The surface this binder covers on nucleoside diphosphate kinase from Methanobrevibacter smithii is made mostly of loops and helices. A helical stretch offers aromatic and aliphatic side chains, while the neighbouring loops present a mixture of charged and polar groups.

Target sequence: MIQKSFVMMKPDAVQRRLMGKILSRFEEKGLQIVAVKLMQIDEDLAKTHYGEHADKPFFGSLIEYITSSPSLAMVIEGEEAISTIRKLVGATNPLEADLGTIRGDFAMDTGRNIIHASDSPDSAEREINLFFNEDEICDYEIVDNKLIYE

Starting binder, a helical miniprotein of 94 residues: GAVRVLTPAERARLDEAFRSRLRRYARAFARARGSPRYFKVVIADFTYSFLMEEDGMEDDINALWYRIDALYAEYKRTGMSDDRFYAEFLRLLN

Predicted structure:
């Protein structure tokens, strides 16, 4: 199933100049970038995105983190994109962390969690609509799709 | 889907895994002379991602975070050194 997912390189990834290295992982896997923007997330957007955790003790620090500097928001499309992207990103649970994933390769020395990816079709739809307008998403075909999916 | 209930053994392993990762963060920040303020926001981001992936750990992690917040409040109030903060943070995790 061809689907879209939401991915966000968080402030730590941007500040560490990892955007190009991380982006290449998605393209090398044959996924298609259909939207991208570098954005300063304001407090209202952050509180909406993380709203389910508003009663948690770490919530204020979480809002402070995501508003601390720009993030790179993306919409990525491809075959089973939601699960494929989460596999590329790697698990945050240390019992399941794998080398060769984005988190394993780029967050190993500090353990920092540098990237967010939607965990379901419903969350992907919600997050895409929250961060992007419809006119910011490109509808185009990659000329080598048959080589990747056939 | 069915709601997954963690066994006591699974819960203990996940709790230690979470604490172990926080120790790694604290040691890395201490070595790099990173500020406790920034450290706290970084581990909040990790905490959110961990809870997004591991259902059932909310109460354990919230209880730990109340202690983290208390230590950070003491750090701000007393002028505790950064090195002392990281040492106390590591003691908090046992």
């Amino acid at each position: 199933m061809i689907q879209k997912s939401f991915v966000m390189m968080k402030p730590d990834a941007v500040q560490r100049r990892l955007m190009g290295k991380i982006l290449s992982r998605f393209e090398e896997k044959g996924l298609q970038i259909v939207a991208v923007k570098l954005m300063q997330i304001d407090e209202d957007l952050a509180k909406t995105h993380y709203g389910e955790h508003a009663d948690k003790p770490f919530f204020g620090s979480l809002i402070e983190y995501i508003t601390s500097s720009p993030s790179l928001a993306m919409v990525i499309e491809g075959e089973e994109a939601i699960s494929t992207i989460r596999k590329l990103v790697g698990a945050t649970n240390p019992l399941e962390a794998d080398l060769g994933t984005i988190r394993g390769d780029f967050a190993m020395d500090t353990g920092r969690n540098i990237i967010h990816a939607s965990d379901s079709p419903d969350s992907a739809e919600r997050e895409i609509n929250l961060f992007f307008n419809e006119d910011e998403i490109c509808d185009y075909e990659i000329v080598d799709n048959k080589l990747i999916y056939e | 889907g069915a709601v997954r209930v963690l066994t006591p053994a699974e819960r203990a392993r996940l709790d230690e895994a979470f604490r172990s990762r926080l120790r790694r963060y604290a040691r890395a920040f201490a070595r790099a002379r990173g500020s406790p303020r920034y450290f706290k926001v970084v581990i909040a981001d990790f905490t959110y991602s961990f809870l997004m992936e591991e259902d059932g750990m909310e109460d354990d992690i919230n209880a730990l975070w109340y202690r983290i917040d208390a230590l950070y409040a003491e750090y701000k109030r007393t002028g505790m050194s950064d090195d002392r903060f990281y040492a106390e943070f590591l003691r908090l995790l046992n």

All structures here are computer models, and the effects on binding are predicted from them rather than measured. We rank each mutant against the incumbent, the best design so far, from which it is made.

## Mutant 1: D45Q

Binder Asp45, in helix 2, forms a salt bridge with target Lys10 and rests against Tyr65. Does D45Q bind less or more avidly than the incumbent?

Prediction: Less avidly. No reliable pose emerges. Glutamine is polar but neutral, so losing the salt bridge is a likely cause. We keep the starting design.

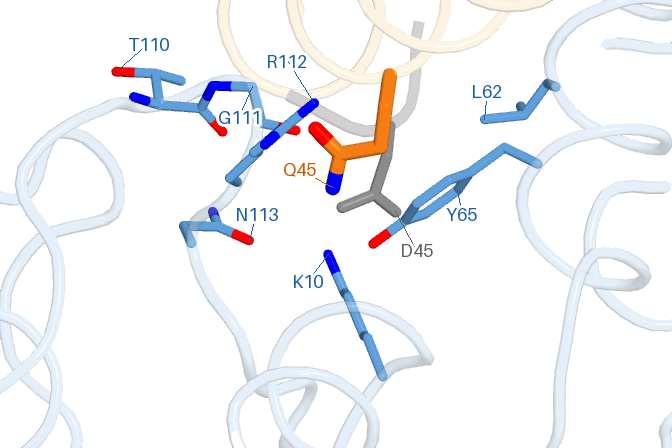
D45Q, with the old side chain gray, the new one orange and target residues, including Lys10 and Tyr65, blue. Only one of the repeated predictions is pictured each time, with dashes for its possible hydrogen bonds; the text follows the consensus of the predictions, so the two can differ.

## Mutant 2: E54K

Binder Glu54, in a loop, hydrogen-bonds to target Asn93 and lies near the target's similarly charged Glu96. Is E54K favourable or unfavourable for binding?

Prediction: Strongly unfavourable. The binder cannot be placed with confidence. Losing the Asn93 bond may matter, but the contacts do not explain so large a penalty, since lysine should relieve repulsion from Glu96.

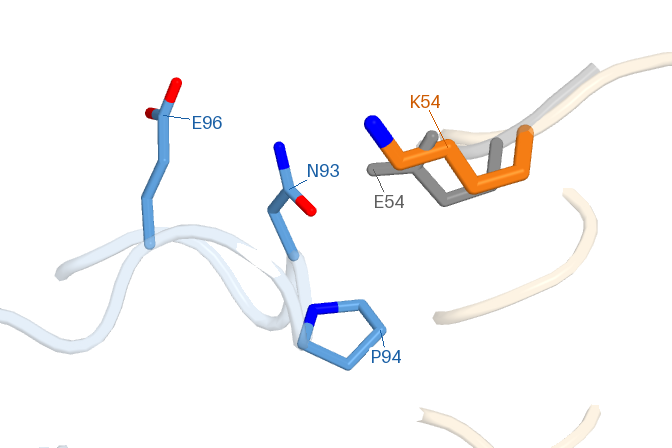
E54K beside target Asn93, Pro94 and Glu96.

## Mutant 3: D45F

We return to binder Asp45, between target Lys10 and Tyr65. Relative to the incumbent, would D45F be expected to raise or lower binding?

Prediction: Lower it, most likely. The pose is uncertain. A ring could in principle stack on tyrosine, but it probably cannot make up for the charge pairing with Lys10.

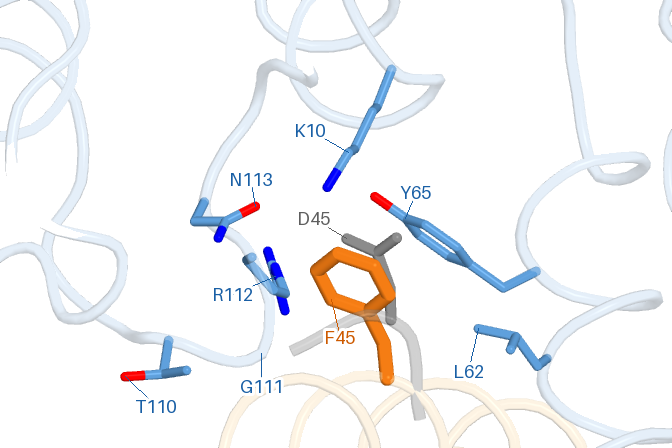
D45F near target Lys10, Leu62 and Tyr65.

## Mutant 4: E53R

Binder Glu53, in helix 2, forms salt bridges with target Arg86 and Arg103 and hydrogen-bonds to Thr92. Can you tell me whether E53R binds less or more avidly?

Prediction: Far less avidly. No convincing complex appears, presumably because a long, positive side chain now faces the target's arginines.

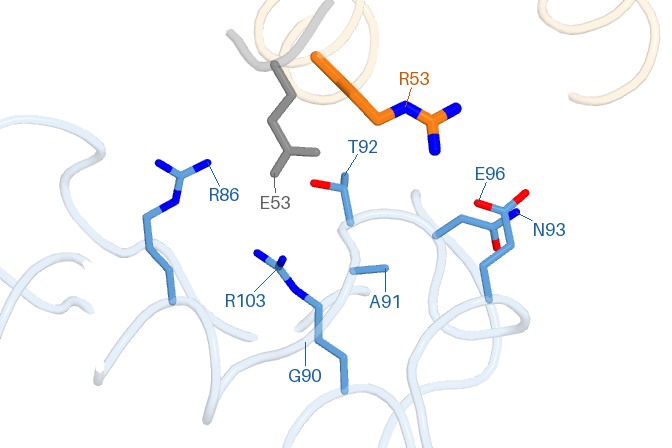
E53R with target Arg86, Thr92 and Arg103.

## Mutant 5: R13E

Binder Arg13, in helix 1, only grazes target Leu95. Would you call R13E favourable or unfavourable?

Prediction: Neither; it looks neutral. Glu13 makes no lasting contact with the target, so the position seems too peripheral for its charge to matter. A tie leaves the incumbent in place.

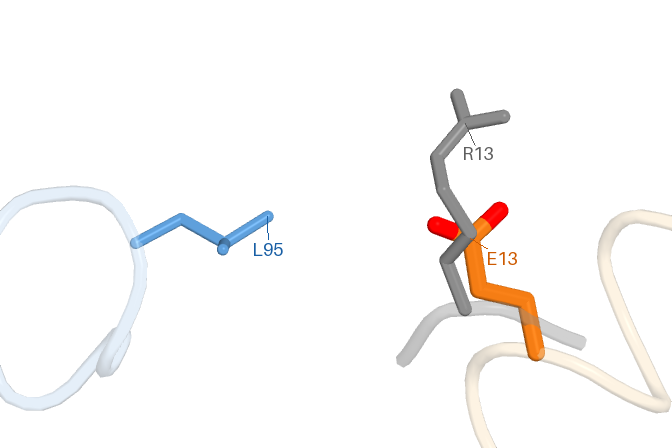
R13E and target Leu95.

## Mutant 6: F29D

Binder Phe29, in helix 1, lies against target Arg112. Should we expect F29D to raise or lower binding?

Prediction: Lower it, most likely. There is no dependable pose to inspect. Aspartate might attract arginine, but it is short, costly to bury and probably a poor substitute for the ring's broad surface.

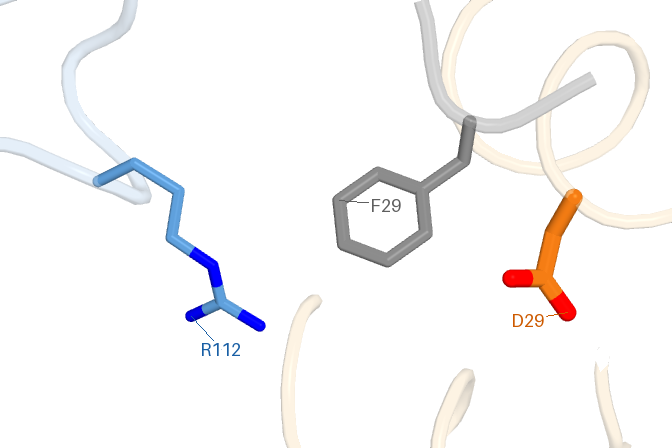
F29D beside target Arg112.

## Mutant 7: K40R

Binder Lys40, in helix 2, donates a hydrogen bond to target Ser61. Does K40R bind less or more avidly than the incumbent?

Prediction: Less avidly. The binder's placement is unresolved. Arginine keeps the charge and can also donate hydrogen bonds, so the contacts leave this loss unexplained.

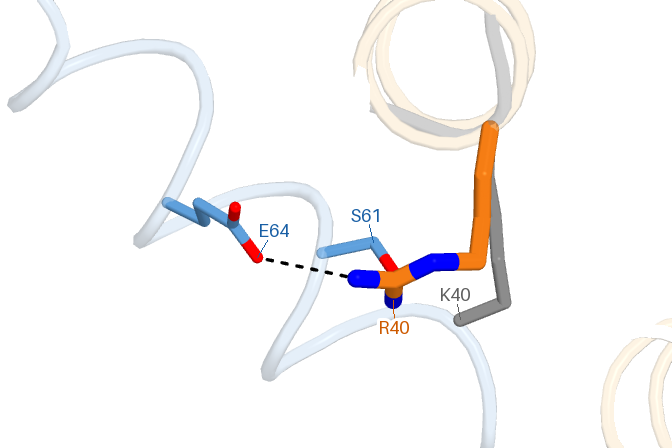
K40R near target Ser61 and Glu64.

## Mutant 8: V41M

Binder Val41, in helix 2, touches Ser61, Glu64 and Tyr65 on a target helix. Is V41M favourable or unfavourable for binding?

Prediction: Strongly favourable. Met41 keeps Glu64 and Tyr65 and trades Ser61 for target Ser68. Its longer, flexible side chain probably fits this surface better, and methionine also suits a helix better than branched valine does. This mutant becomes the incumbent.

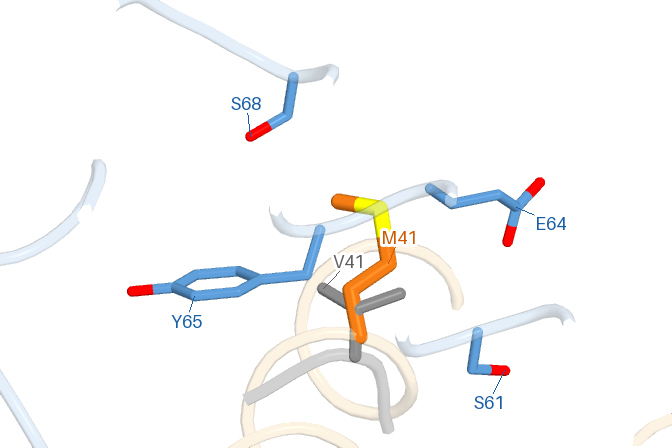
V41M with target Ser61, Glu64, Tyr65 and Ser68.

## Mutant 9: R21E

In the incumbent's helix 1, Arg21 touches target Pro94 and Gly111, hydrogen-bonding to the latter's backbone. Would R21E be expected to raise or lower binding?

Prediction: Raise it, most likely. Glu21 keeps Pro94 and forms a salt bridge with target Arg112. Binder Arg24 gains one with target Asp109, though it also nears Arg112. Binder Tyr25 leaves target Gly111 and Asn113 and meets Thr110. Better charge pairing plausibly outweighs the lost hydrogen bonds, and we carry R21E+V41M forward.

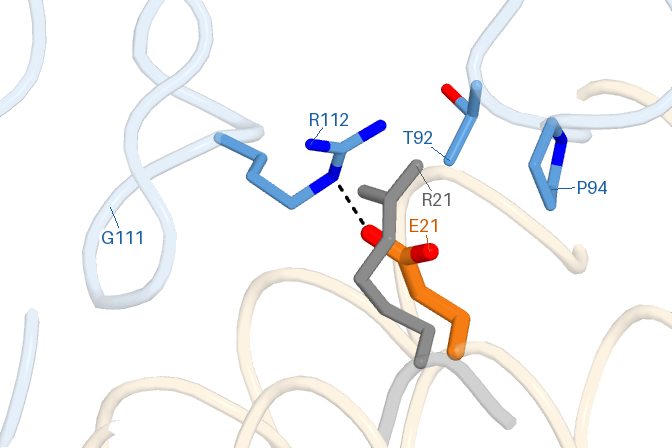
R21E near target Pro94, Gly111 and Arg112.

## Mutant 10: Y25M

Binder Tyr25, in helix 1, now rests on target Thr110 and Arg112 and hydrogen-bonds to the Arg112 backbone. May I ask whether Y25M binds less or more avidly?

Prediction: About equally avidly. Met25 lies against target Thr110 and Gly111, while binder Met52 loses touch with target Asp119. Nonpolar packing seems sufficient here, but without a gain we keep tyrosine.

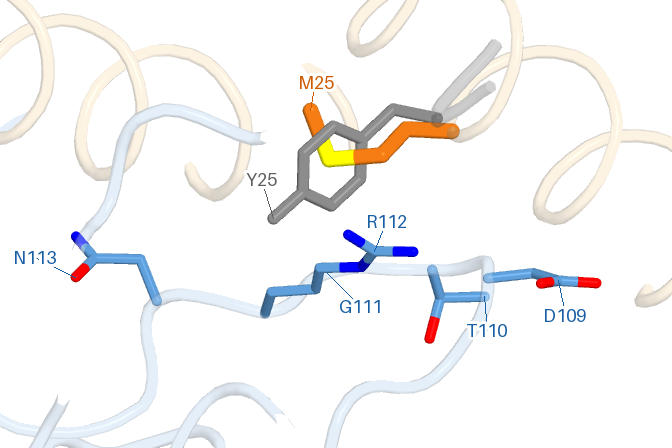
Y25M with target Thr110, Gly111 and Arg112.

## Mutant 11: Y38R

Binder Tyr38, in helix 2, hydrogen-bonds to target Asp12. Do you judge Y38R favourable or unfavourable?

Prediction: Neither; it looks neutral. Arg38 makes a salt bridge with the same aspartate, apparently an even exchange of polar contacts. Tyrosine stays.

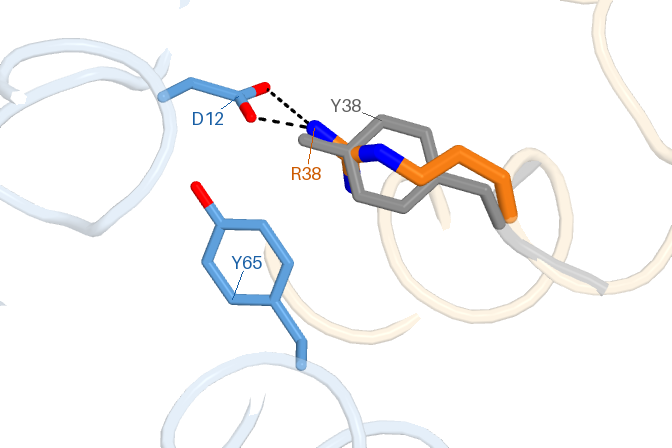
Y38R beside target Asp12 and Tyr65.

## Mutant 12: V42D

Binder Val42, in helix 2, only brushes target Asp12 and Thr110. Relative to the incumbent, would V42D raise or lower binding?

Prediction: Lower it, most likely. Asp42 forms a salt bridge with target Arg112, but binder Glu21 loses its own, and the new carboxylate sits near Asp12. The change seems merely to move a bridge while adding repulsion.

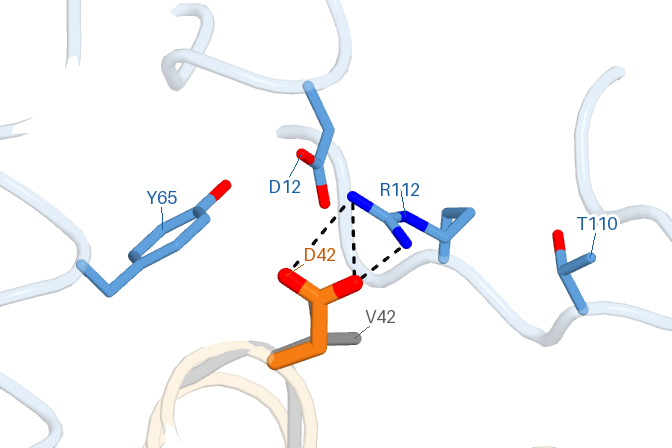
V42D near target Asp12, Thr110 and Arg112.

## Mutant 13: N62T

Binder Asn62, in helix 3, leans on target Pro57. Does N62T bind less or more avidly?

Prediction: About equally avidly. Thr62 touches the same proline, suggesting that either small side chain serves. The incumbent stands.

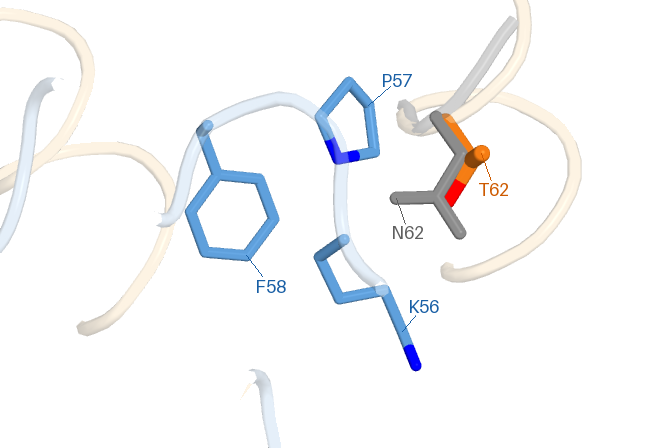
N62T with target Lys56, Pro57 and Phe58.

## Mutant 14: S49L

Binder Ser49, in helix 2, hydrogen-bonds to target Lys10 and Asn113 and touches Thr92. Is S49L favourable or unfavourable for binding?

Prediction: Unfavourable. Leu49 sits against Thr92 and Asn113, and binder Val42 gains contact with target Tyr65. That packing apparently fails to repay the loss of the hydroxyl's hydrogen bonds.

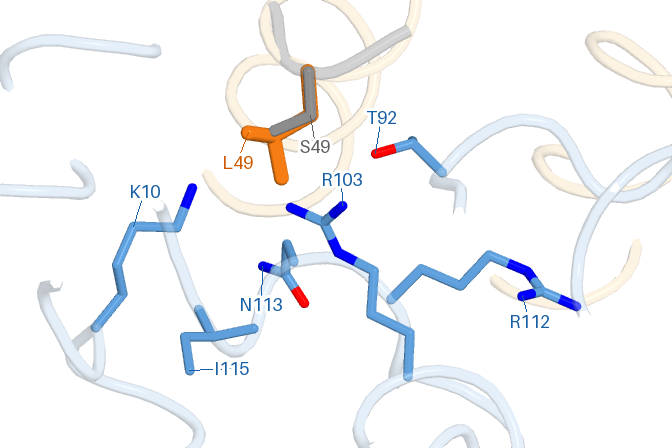
S49L among target Lys10, Thr92 and Asn113.

## Mutant 15: A28I

Binder Ala28, in helix 1, sits against target Asp109. Would you expect A28I to raise or lower binding?

Prediction: Lower it, most likely. Ile28 also reaches target Thr110, but binder Arg24 and Arg31 lose their salt bridges to Asp109, and binder Tyr25 loses its hydrogen bond to target Arg112. The extra bulk probably pushes these partners apart.

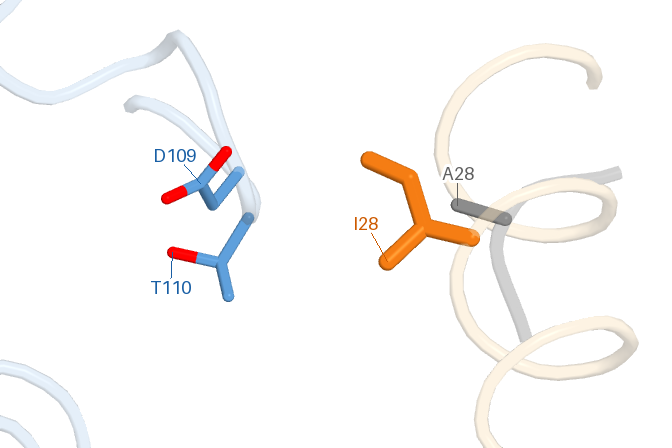
A28I beside target Asp109 and Thr110.

## Mutant 16: E53D

The incumbent's Glu53 pairs with target Arg103, touches Ala91 and hydrogen-bonds to Thr92 and the Asn93 backbone. Can you say whether E53D binds less or more avidly?

Prediction: About equally avidly. Asp53 pairs with target Arg86 instead and keeps the Thr92 hydrogen bonds, though binder Glu58 loses its bridge to target Lys56. Set beside E53R, this suggests that charge matters more than exact length. Glutamate stays.

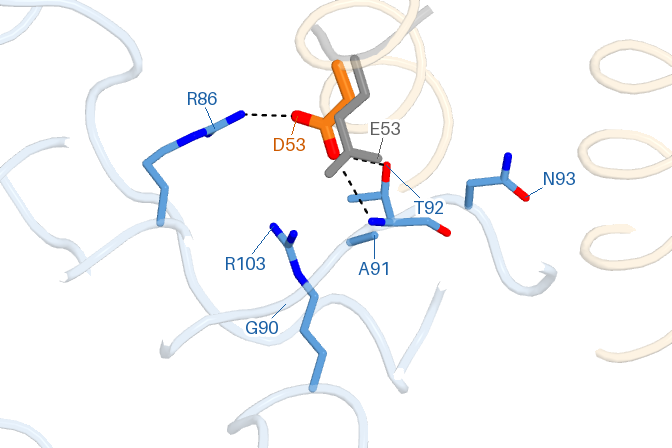
E53D with target Arg86, Thr92 and Arg103.

## Mutant 17: D45S

The incumbent's Asp45 still meets target Lys10 and Tyr65, and also hydrogen-bonds to target Asn113. Is D45S favourable or unfavourable?

Prediction: Unfavourable. Ser45 keeps Tyr65 and bonds to the target's Gly111 backbone, but loses Lys10 and Asn113. The pose shifts: binder Tyr25 gains bonds to target Asp109 and Gly111, while binder Ala17 leaves target Leu95 and binder Glu21 leaves target Pro94 and Arg112. As with glutamine and phenylalanine, the missing carboxylate is the likely cause.

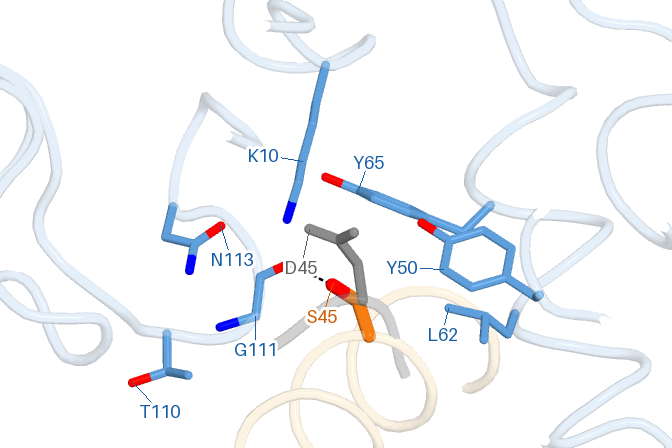
D45S near target Lys10, Tyr65, Gly111 and Asn113.

## What the target wants

The best design in the series is R21E+V41M, predicted to bind far better than the start.

Its sequence: GAVRVLTPAERARLDEAFRSELRRYARAFARARGSPRYFKMVIADFTYSFLMEEDGMEDDINALWYRIDALYAEYKRTGMSDDRFYAEFLRLLN

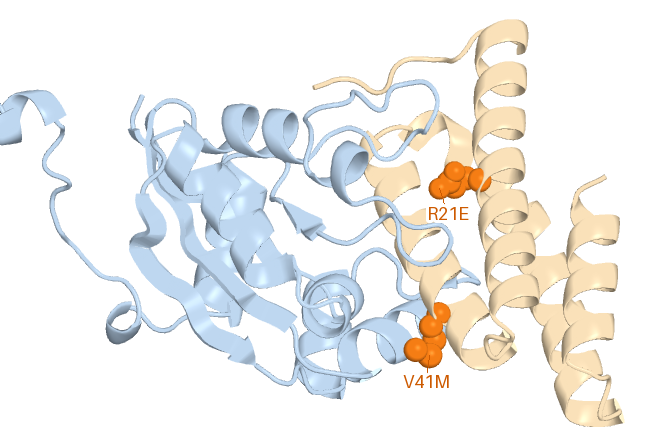
The whole final complex, with the target pale blue, the binder pale orange and the R21E+V41M side chains as orange spheres.

The predictions favour acidic side chains facing the target's positive ones: binder Asp45 at target Lys10, Glu21 at Arg112, and either acid at position 53 near Arg86 and Arg103. They also favour a long, flexible nonpolar side chain at binder position 41, against target Glu64 and Tyr65.

Around these, they favour keeping the binder's small Ala28, aromatic Phe29 and hydrogen-bonding Lys40, Ser49 and Glu54, although each faces only one alternative here. Binder positions 13, 25, 38 and 62 tolerate the changes tried. Binder Thr47, Tyr48, Leu51, Trp65 and Tyr66 cover the target patch around Pro57, Phe58 and Leu62 in the model, but their contribution is untested.

The predictions advise against removing the binder's charge at 45, reversing it at 53 or 54, adding bulk at 28 or 49, or placing aspartate at 29 or 42. They suggest weighing every new contact against those it displaces.